Substitutions in a minibinder against CHAP

The starting design is a helical minibinder of 73 residues that rests its first and third helices, and the loops near its ends, against a mostly loop-built surface of CHAP from Rhodospirillaceae.

Starting design: QPPDEFDADERKRLRELFDRKPTKREFLRLAEELVERRKAKEGPAMTEEDRRIFVKKLERIRDAYFDDDDDDQ

Target, possibly one domain of the protein: MMRAFRSPSSLARVAGVAGLLGLAACAQQPSLPASPRMAVPPYPAQGFVWCVPYARYVSGLNLQGNARTWWDQAEGRYRRGREPRLGSVLVLRPSPRLPDGHVAVVTTLEGPRSLRVSHANWGWDGKTRGRVYENMPVVDASAANDWTEVRFLHPEIGSYGRSYAAYGFIHGD

Here is the predicted structure of the unmutated complex.
């Protein structure tokens, strides 16, 4: 059994000493830039939302049909790569949990292994199927940091779920 | 308590478990405990249909974290 003593600094306050006055504006590290992000336009339909129509709407890509086919359809029409960019479409490979694959639009870039997507019909229960989730955290779980294995934050539990294989990103530039 | 929603205590217990990267067996043990705790808390108000819905919700959490063949292949 591991016990960690973590006492927060018990100095509840630094009492009003004259020295307090000079520190307010001093040595601050430069502010970090905000994560690059894009606005997510509101989806114009209500009810059950499928991942492909949603991804098409948000990304502007002119691709149709089953999500699993988007990677091959993009060849010769759009740039494909392993590097995420804002507005690009993450394409998951088909798998037993996702026989039709999945598509999700990159809407925030947070770090080398961290981004957020906006997507639809990503569900762990009946309340999440057919829903739009904006800016859901996704991490790269691949050993090479090439986004070929990804995990999505479970919105109810707050921990990352199982790994899914990915083709990569389709860029609309 | 709606049978398709976790209460705050249930969510906390699930989050703490998954932060420790549990085995499937460890999750199934907690899931059993959560079903029994909800039965005890709600008593006769919990119908058989409510129980089925709650169990199904736990099965979907299982599927979000584990492969079908973890522990049985």
């Amino acid at each position: 059994m591991m016990r960690a003593f973590r006492s927060p600094s018990s100095l509840a306050r630094v009492a009003g000493v004259a020295g307090l006055l000079g520190l307010a504006a001093c040595a601050q590290q430069p502010s970090l830039p905000a994560s690059p992000r894009m606005a997510v336009p509101p989806y114009p339909a209500q009810g059950f939302v499928w991942c492909v129509p949603y991804a098409r709407y948000v990304s502007g890509l002119n691709l149709q049909g089953n999500a699993r086919t988007w990677w091959d359809q993009a060849e010769g029409r759009y740039r494909r790569g392993r590097e995420p960019r804002l507005g690009s479409v993450l394409v998951l490979r088909p798998s037993p949990r996702l026989p039709d694959g999945h598509v999700a639009v990159v809407t925030t870039l947070e770090g080398p292994r961290s981004l957020r997507v906006s997507h639809a019909n990503w569900g762990w229960d009946g309340k999440t199927r057919g829903r739009v989730y904006e800016n859901m955290p996704v991490v790269d779980a691949s050993a090479a940091n090439d986004w070929t294995e990804v995990r999505f934050l479970h919105p109810e539990i707050g921990s990352y779920g199982r790994s899914y294989a990915a083709y990569g990103f389709i860029h609309g530039d | 308590q709606p049978p398709d929603e976790f209460d705050a205590d249930e969510r906390k217990r699930l989050r703490e478990l998954f932060d420790r990267k549990p085995t499937k067996r460890e999750f199934l043990r907690l899931a059993e405990e959560l079903v029994e705790r909800r039965k005890a808390k709600e008593g006769p108000a919990m119908t058989e249909e409510d129980r089925r819905i709650f169990v199904k919700k736990l099965e979907r959490i299982r599927d979000a974290y584990f492969d079908d063949d973890d522990d049985d292949q």

All structures and binding effects here are model predictions, so experiments might show something different.

The binder's F6, L14, I61 and Y65 gather around the target's I157. Around them, binder K57 forms salt bridges with target D125 and E156, while the binder's acidic D63, D67 and D68 meet target R97 or R162. Throughout, residues numbered above 73 are the target's, and the rest are the binder's. Each candidate makes one substitution in the baseline, the best design so far, and is compared with it.

Problem: A64, in helix 3, lies against target W124 and shares a backbone hydrogen bond with R162. What does the larger side chain of A64L do?

Solution: The candidate ranks worse, and alanine stays. No reliable bound arrangement emerges, so we can only suspect that leucine fits this spot poorly.

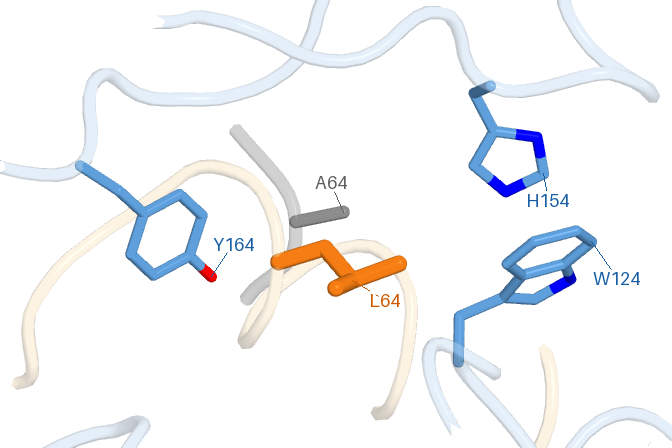
A64L near target W124, H154 and Y164, with the old side chain gray, the new one orange and target residues blue. Only one of the repeated predictions is pictured each time, with dashes for its possible hydrogen bonds; only those that persist from model to model count as bonds in the text.

Problem: F6, in the loop before helix 1, touches target E156 and I157. How does F6L, trading a ring for a branched side chain, fare?

Solution: It ranks far better and becomes the baseline. L6 gives up I157 but stays against E156 and hydrogen-bonds to it through its own backbone. Perhaps the smaller side chain lets the loop settle closer. The changes elsewhere do not explain the gain: R15 loses its hydrogen bond to target G158, I61 leaves target H154, and K21 approaches the like-charged target R151.

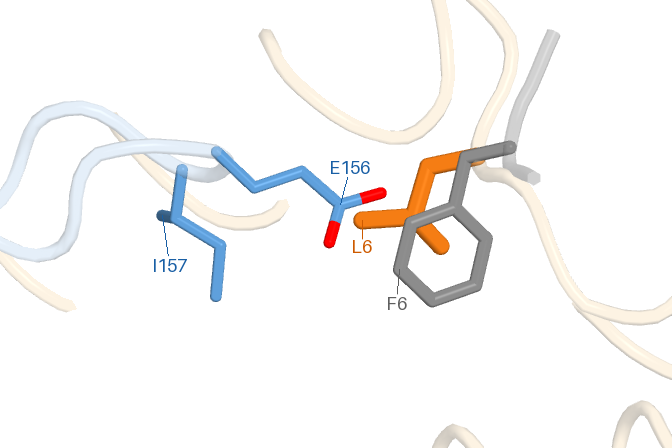
F6L beside target E156 and I157.

Problem: F18, in helix 1, rests on target I157 in this baseline. What follows when F18Y adds a hydroxyl to the ring?

Solution: The result is a far poorer predicted binder, so F18 remains. Y18 loses I157 and only grazes target S159. A hydroxyl is costly to bury without a partner, which may push the ring out of place.

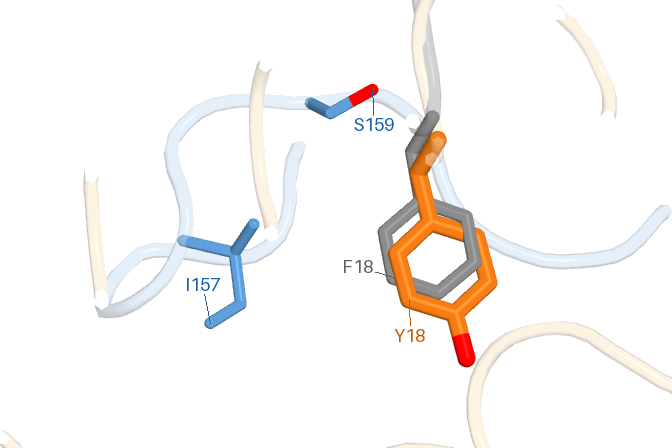
F18Y with target I157 and S159.

Problem: R15, also in helix 1, lies along target I157 and G158. Would the broad aromatic ring of R15W help or hurt?

Solution: The substitution is predicted to be very harmful and is dropped. The binder can no longer be placed with confidence, possibly because a rigid ring cannot follow the target loop as flexible arginine does.

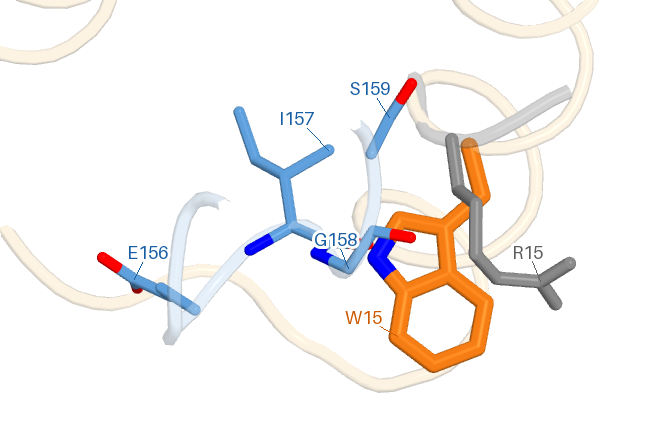
R15W laid onto the earlier design's pose, near target E156, I157, G158 and S159.

Problem: With L6 present, A64 keeps its backbone hydrogen bond with target R162 but no longer leans on W124. How does A64L do in this setting?

Solution: It ranks far worse, and the baseline stands. Leucine reaches W124 and preserves the backbone bond, but neighboring Y65 loses its packing against target S159. Both A64L candidates suggest that extra bulk here disturbs how helix 3 sits.

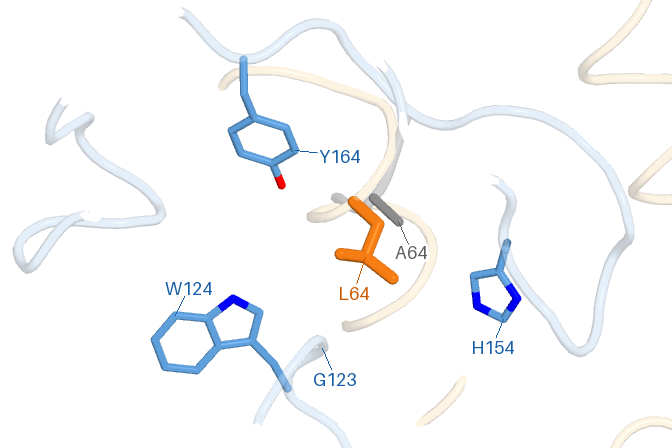
A64L among target G123, W124, H154 and Y164.

Problem: R15G removes the helix 1 side chain that lies along target I157 and G158. What should we expect?

Solution: This candidate is expected to be a weaker binder, so arginine is kept. The G15 backbone hydrogen-bonds to target S159, but the packing is gone, and glycine may also loosen the helix. Taken with R15W, this suggests a preference for a long, flexible side chain.

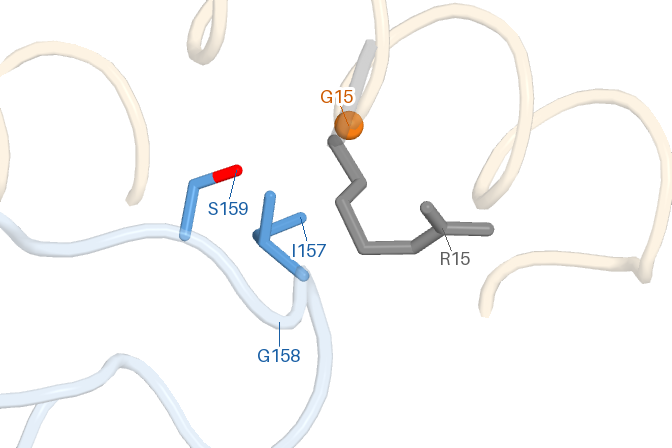
R15G next to target I157, G158 and S159.

Problem: R11, in helix 1, contacts target E156. What comes of exchanging its charge for a hydrophobic side chain in R11I?

Solution: We get a better predicted binder, and I11 joins L6 in the baseline. The contact moves from E156 to I157. Arginine was making no salt bridge with E156, so probably little is sacrificed for a snug meeting of nonpolar side chains.

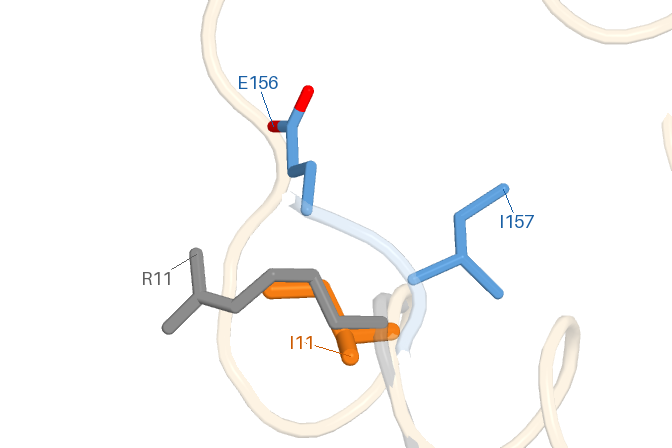
R11I with target E156 and I157.

Problem: Y65, in helix 3, nestles against target H154, I157, S159, Y160 and G161, and hydrogen-bonds to the S159 backbone. What happens when Y65F removes its hydroxyl?

Solution: The candidate ranks better, and F65 is carried forward. The hydrogen bond goes, but the ring keeps all its neighbors, and the R15 backbone gains a hydrogen bond to target S159. The hydroxyl may have cost more to strip of water than its bond repaid.

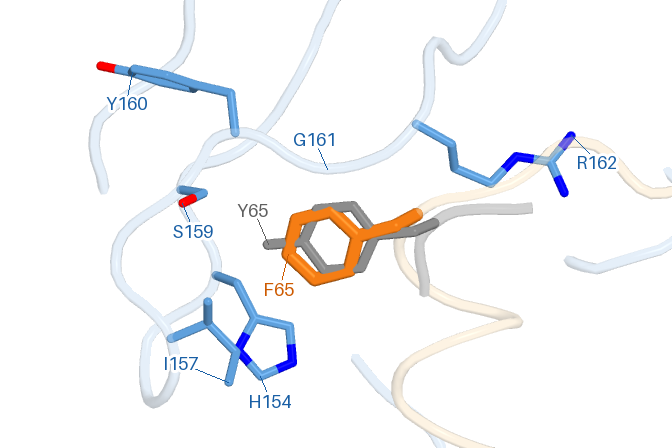
Y65F among target H154, I157, S159, Y160, G161 and R162.

Problem: D19, in helix 1, hydrogen-bonds to target S159. Does it matter that D19N keeps the shape and removes the charge?

Solution: The ranking hardly moves, and D19 stays. Asparagine also bonds to S159, so the contact seems to need no negative charge.

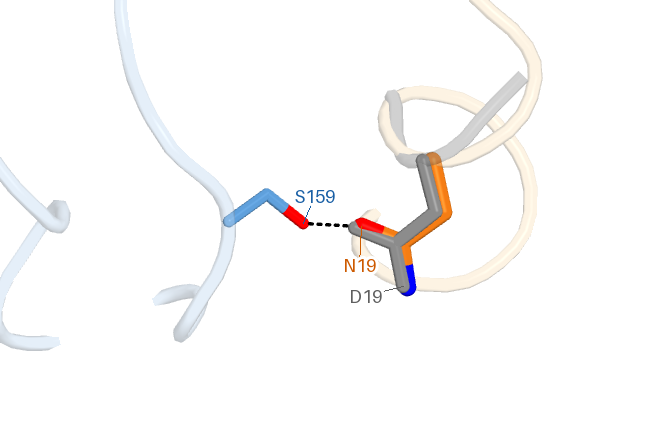
D19N beside target S159.

Problem: M46 sits in a binder loop and has no lasting contact with the target. What is the effect of M46L?

Solution: It is predicted to be harmless, though no advance, and the baseline is unchanged. Leucine likewise finds no stable partner on the target, which probably explains the indifference.

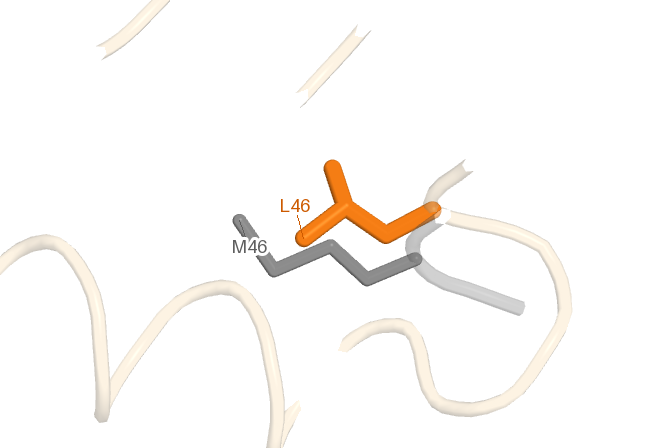
M46L, with no target residue close enough to draw.

Problem: F66, just past helix 3, hydrogen-bonds through its backbone to target R97. How does F66D, placing an acid near that arginine, turn out?

Solution: It is expected to be a much weaker binder, and phenylalanine is retained. No dependable pose is found. A backbone bond alone does not explain this sensitivity; the ring may support the end of the helix, or another acid may repel the binder's already acidic tail.

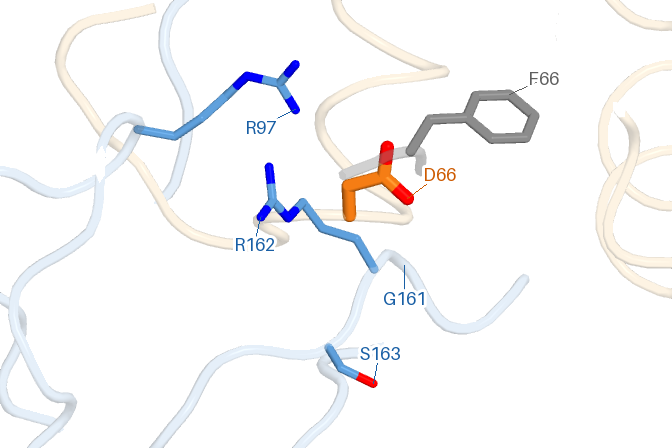
F66D laid onto the earlier design's pose, near target R97, G161, R162 and S163.

Problem: D67, in the tail, lies against target R162 and forms a salt bridge with it. Where does the neutral side chain of D67T leave us?

Solution: The candidate ranks about level with the baseline, which keeps D67. Threonine loses the salt bridge but still touches R162. Water may compete well for these charges, leaving their pairing worth little.

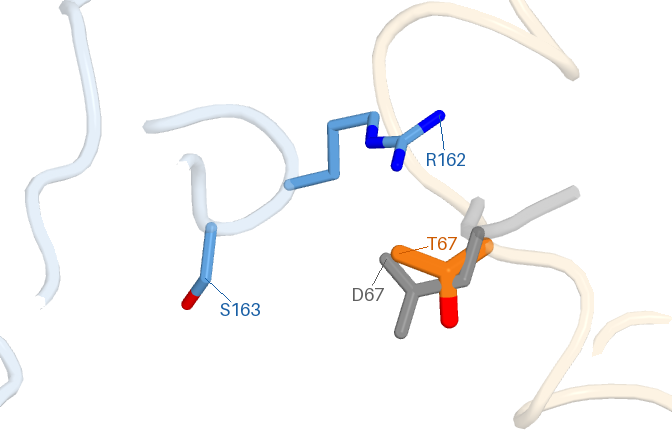
D67T near target R162 and S163.

Problem: L6 rests against target E156 from the loop before helix 1. What does a polar ring do there, in L6H?

Solution: This candidate ranks far worse, so leucine stays. Its placement on the target is uncertain, leaving no contacts to read. Since leucine outranks both phenylalanine and histidine, the site seems to suit a branched aliphatic side chain better than a flat ring.

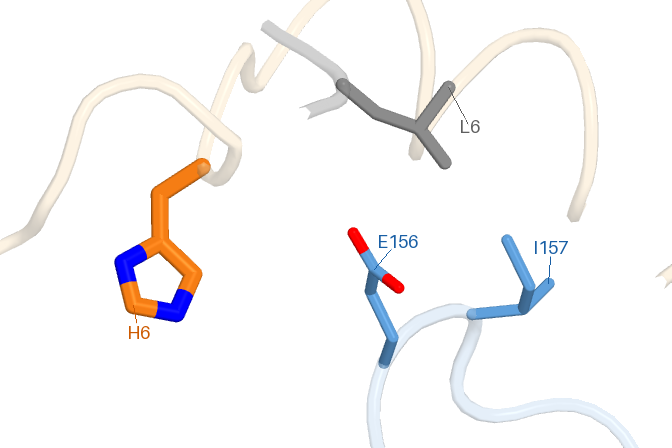
L6H laid onto the earlier design's pose, beside target E156 and I157.

Problem: D68, in the tail, touches target P96 and R97 and forms salt bridges with R97 and R162. How does the hydrophobic substitution D68L compare?

Solution: Predicted binding is about the same, and D68 stays. Leucine keeps only the contact with R97. Either that packing offsets the lost salt bridges, or they contribute little.

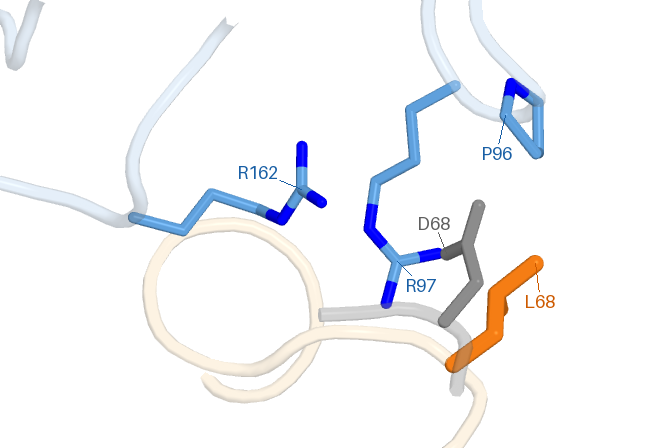
D68L with target P96, R97 and R162.

Problem: D68P puts a backbone-stiffening proline where aspartate meets target P96, R97 and R162. What does that do?

Solution: It is predicted to be neutral and is not adopted. Proline merely brushes R162, which favors the idea that the aspartate's contacts contribute little.

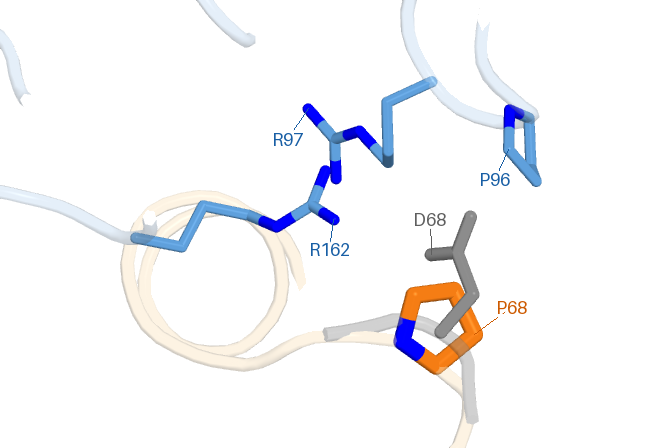
D68P near target P96, R97 and R162.

Problem: And what of D68T, a small polar replacement for the same aspartate beside target P96, R97 and R162?

Solution: It ranks much like the baseline, which stands. Threonine makes only glancing contact with both arginines, while binder E5 comes to rest on target K127. Such different replacements faring alike suggest a loosely held stretch of tail.

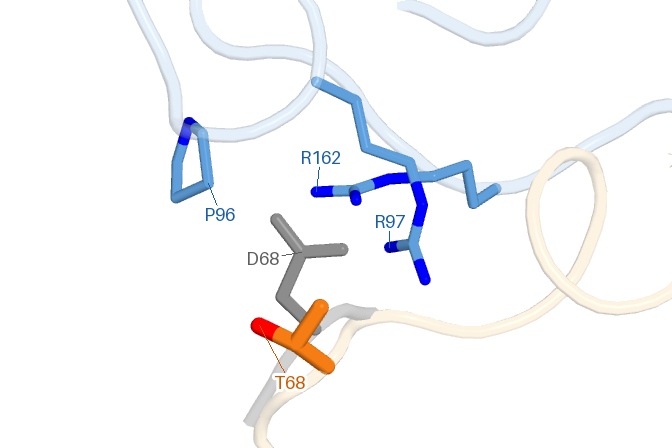
D68T beside target P96, R97 and R162.

Problem: I61, in helix 3, now only skims target I157. What happens when I61L moves the side chain's branch point?

Solution: The ranking is essentially unchanged, and I61 remains. Leucine sits more fully against target H154 and I157, so the contacts alone do not explain why nothing is gained.

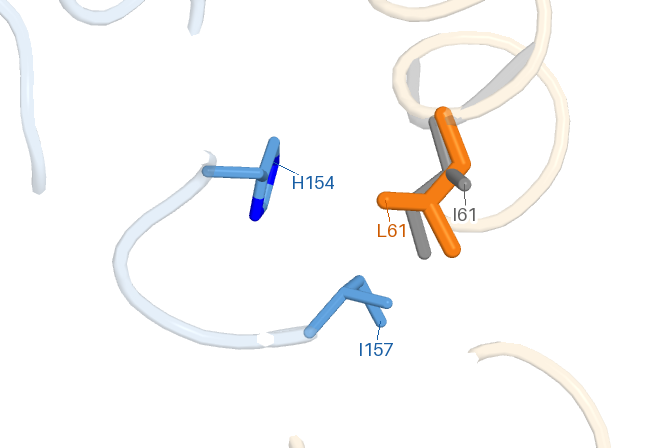
I61L with target H154 and I157.

The best design overall carries F6L, R11I and Y65F. It ranks far better than the start, and its interface is predicted with confidence.

Final design: QPPDELDADEIKRLRELFDRKPTKREFLRLAEELVERRKAKEGPAMTEEDRRIFVKKLERIRDAFFDDDDDDQ

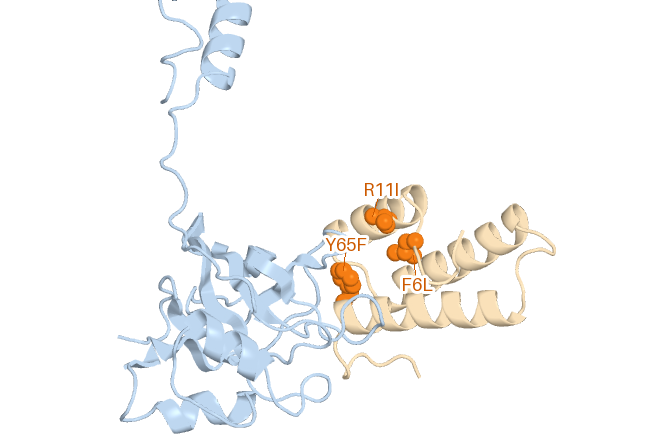
The whole final complex, with the target pale blue, the binder pale orange and the side chains changed by F6L, R11I and Y65F as orange spheres.

What, then, does this target want? The predictions favor well-fitted nonpolar side chains along its stretch from H154 to G161. On the binder, that means leucine at 6 against target E156, L14 against I157, and phenylalanine at 65 across H154, I157 and S159 to G161. They also favor isoleucine over arginine at 11 and phenylalanine over tyrosine at 18, although the I157 contacts these make in earlier baselines are not evident in the final complex.

Polar contacts surround this center. A long, flexible R15 hydrogen-bonds to target I157 and S159, and either aspartate or asparagine at 19 serves S159. The backbones of A64 and F66 hold target R162 and R97 respectively, with a small side chain favored at 64 and the ring favored over an acid at 66. The modelled salt bridges from K57 to target D125 and E156, and from D63 to target R97, persist, but no candidate tests them. The charges at 67 and 68 each appear dispensable, and leucine is tolerated at 46 and 61.

The predictions disfavor the rings tried at 6, a hydroxyl on the ring at 18 or 65, tryptophan or glycine at 15, leucine at 64 and aspartate at 66.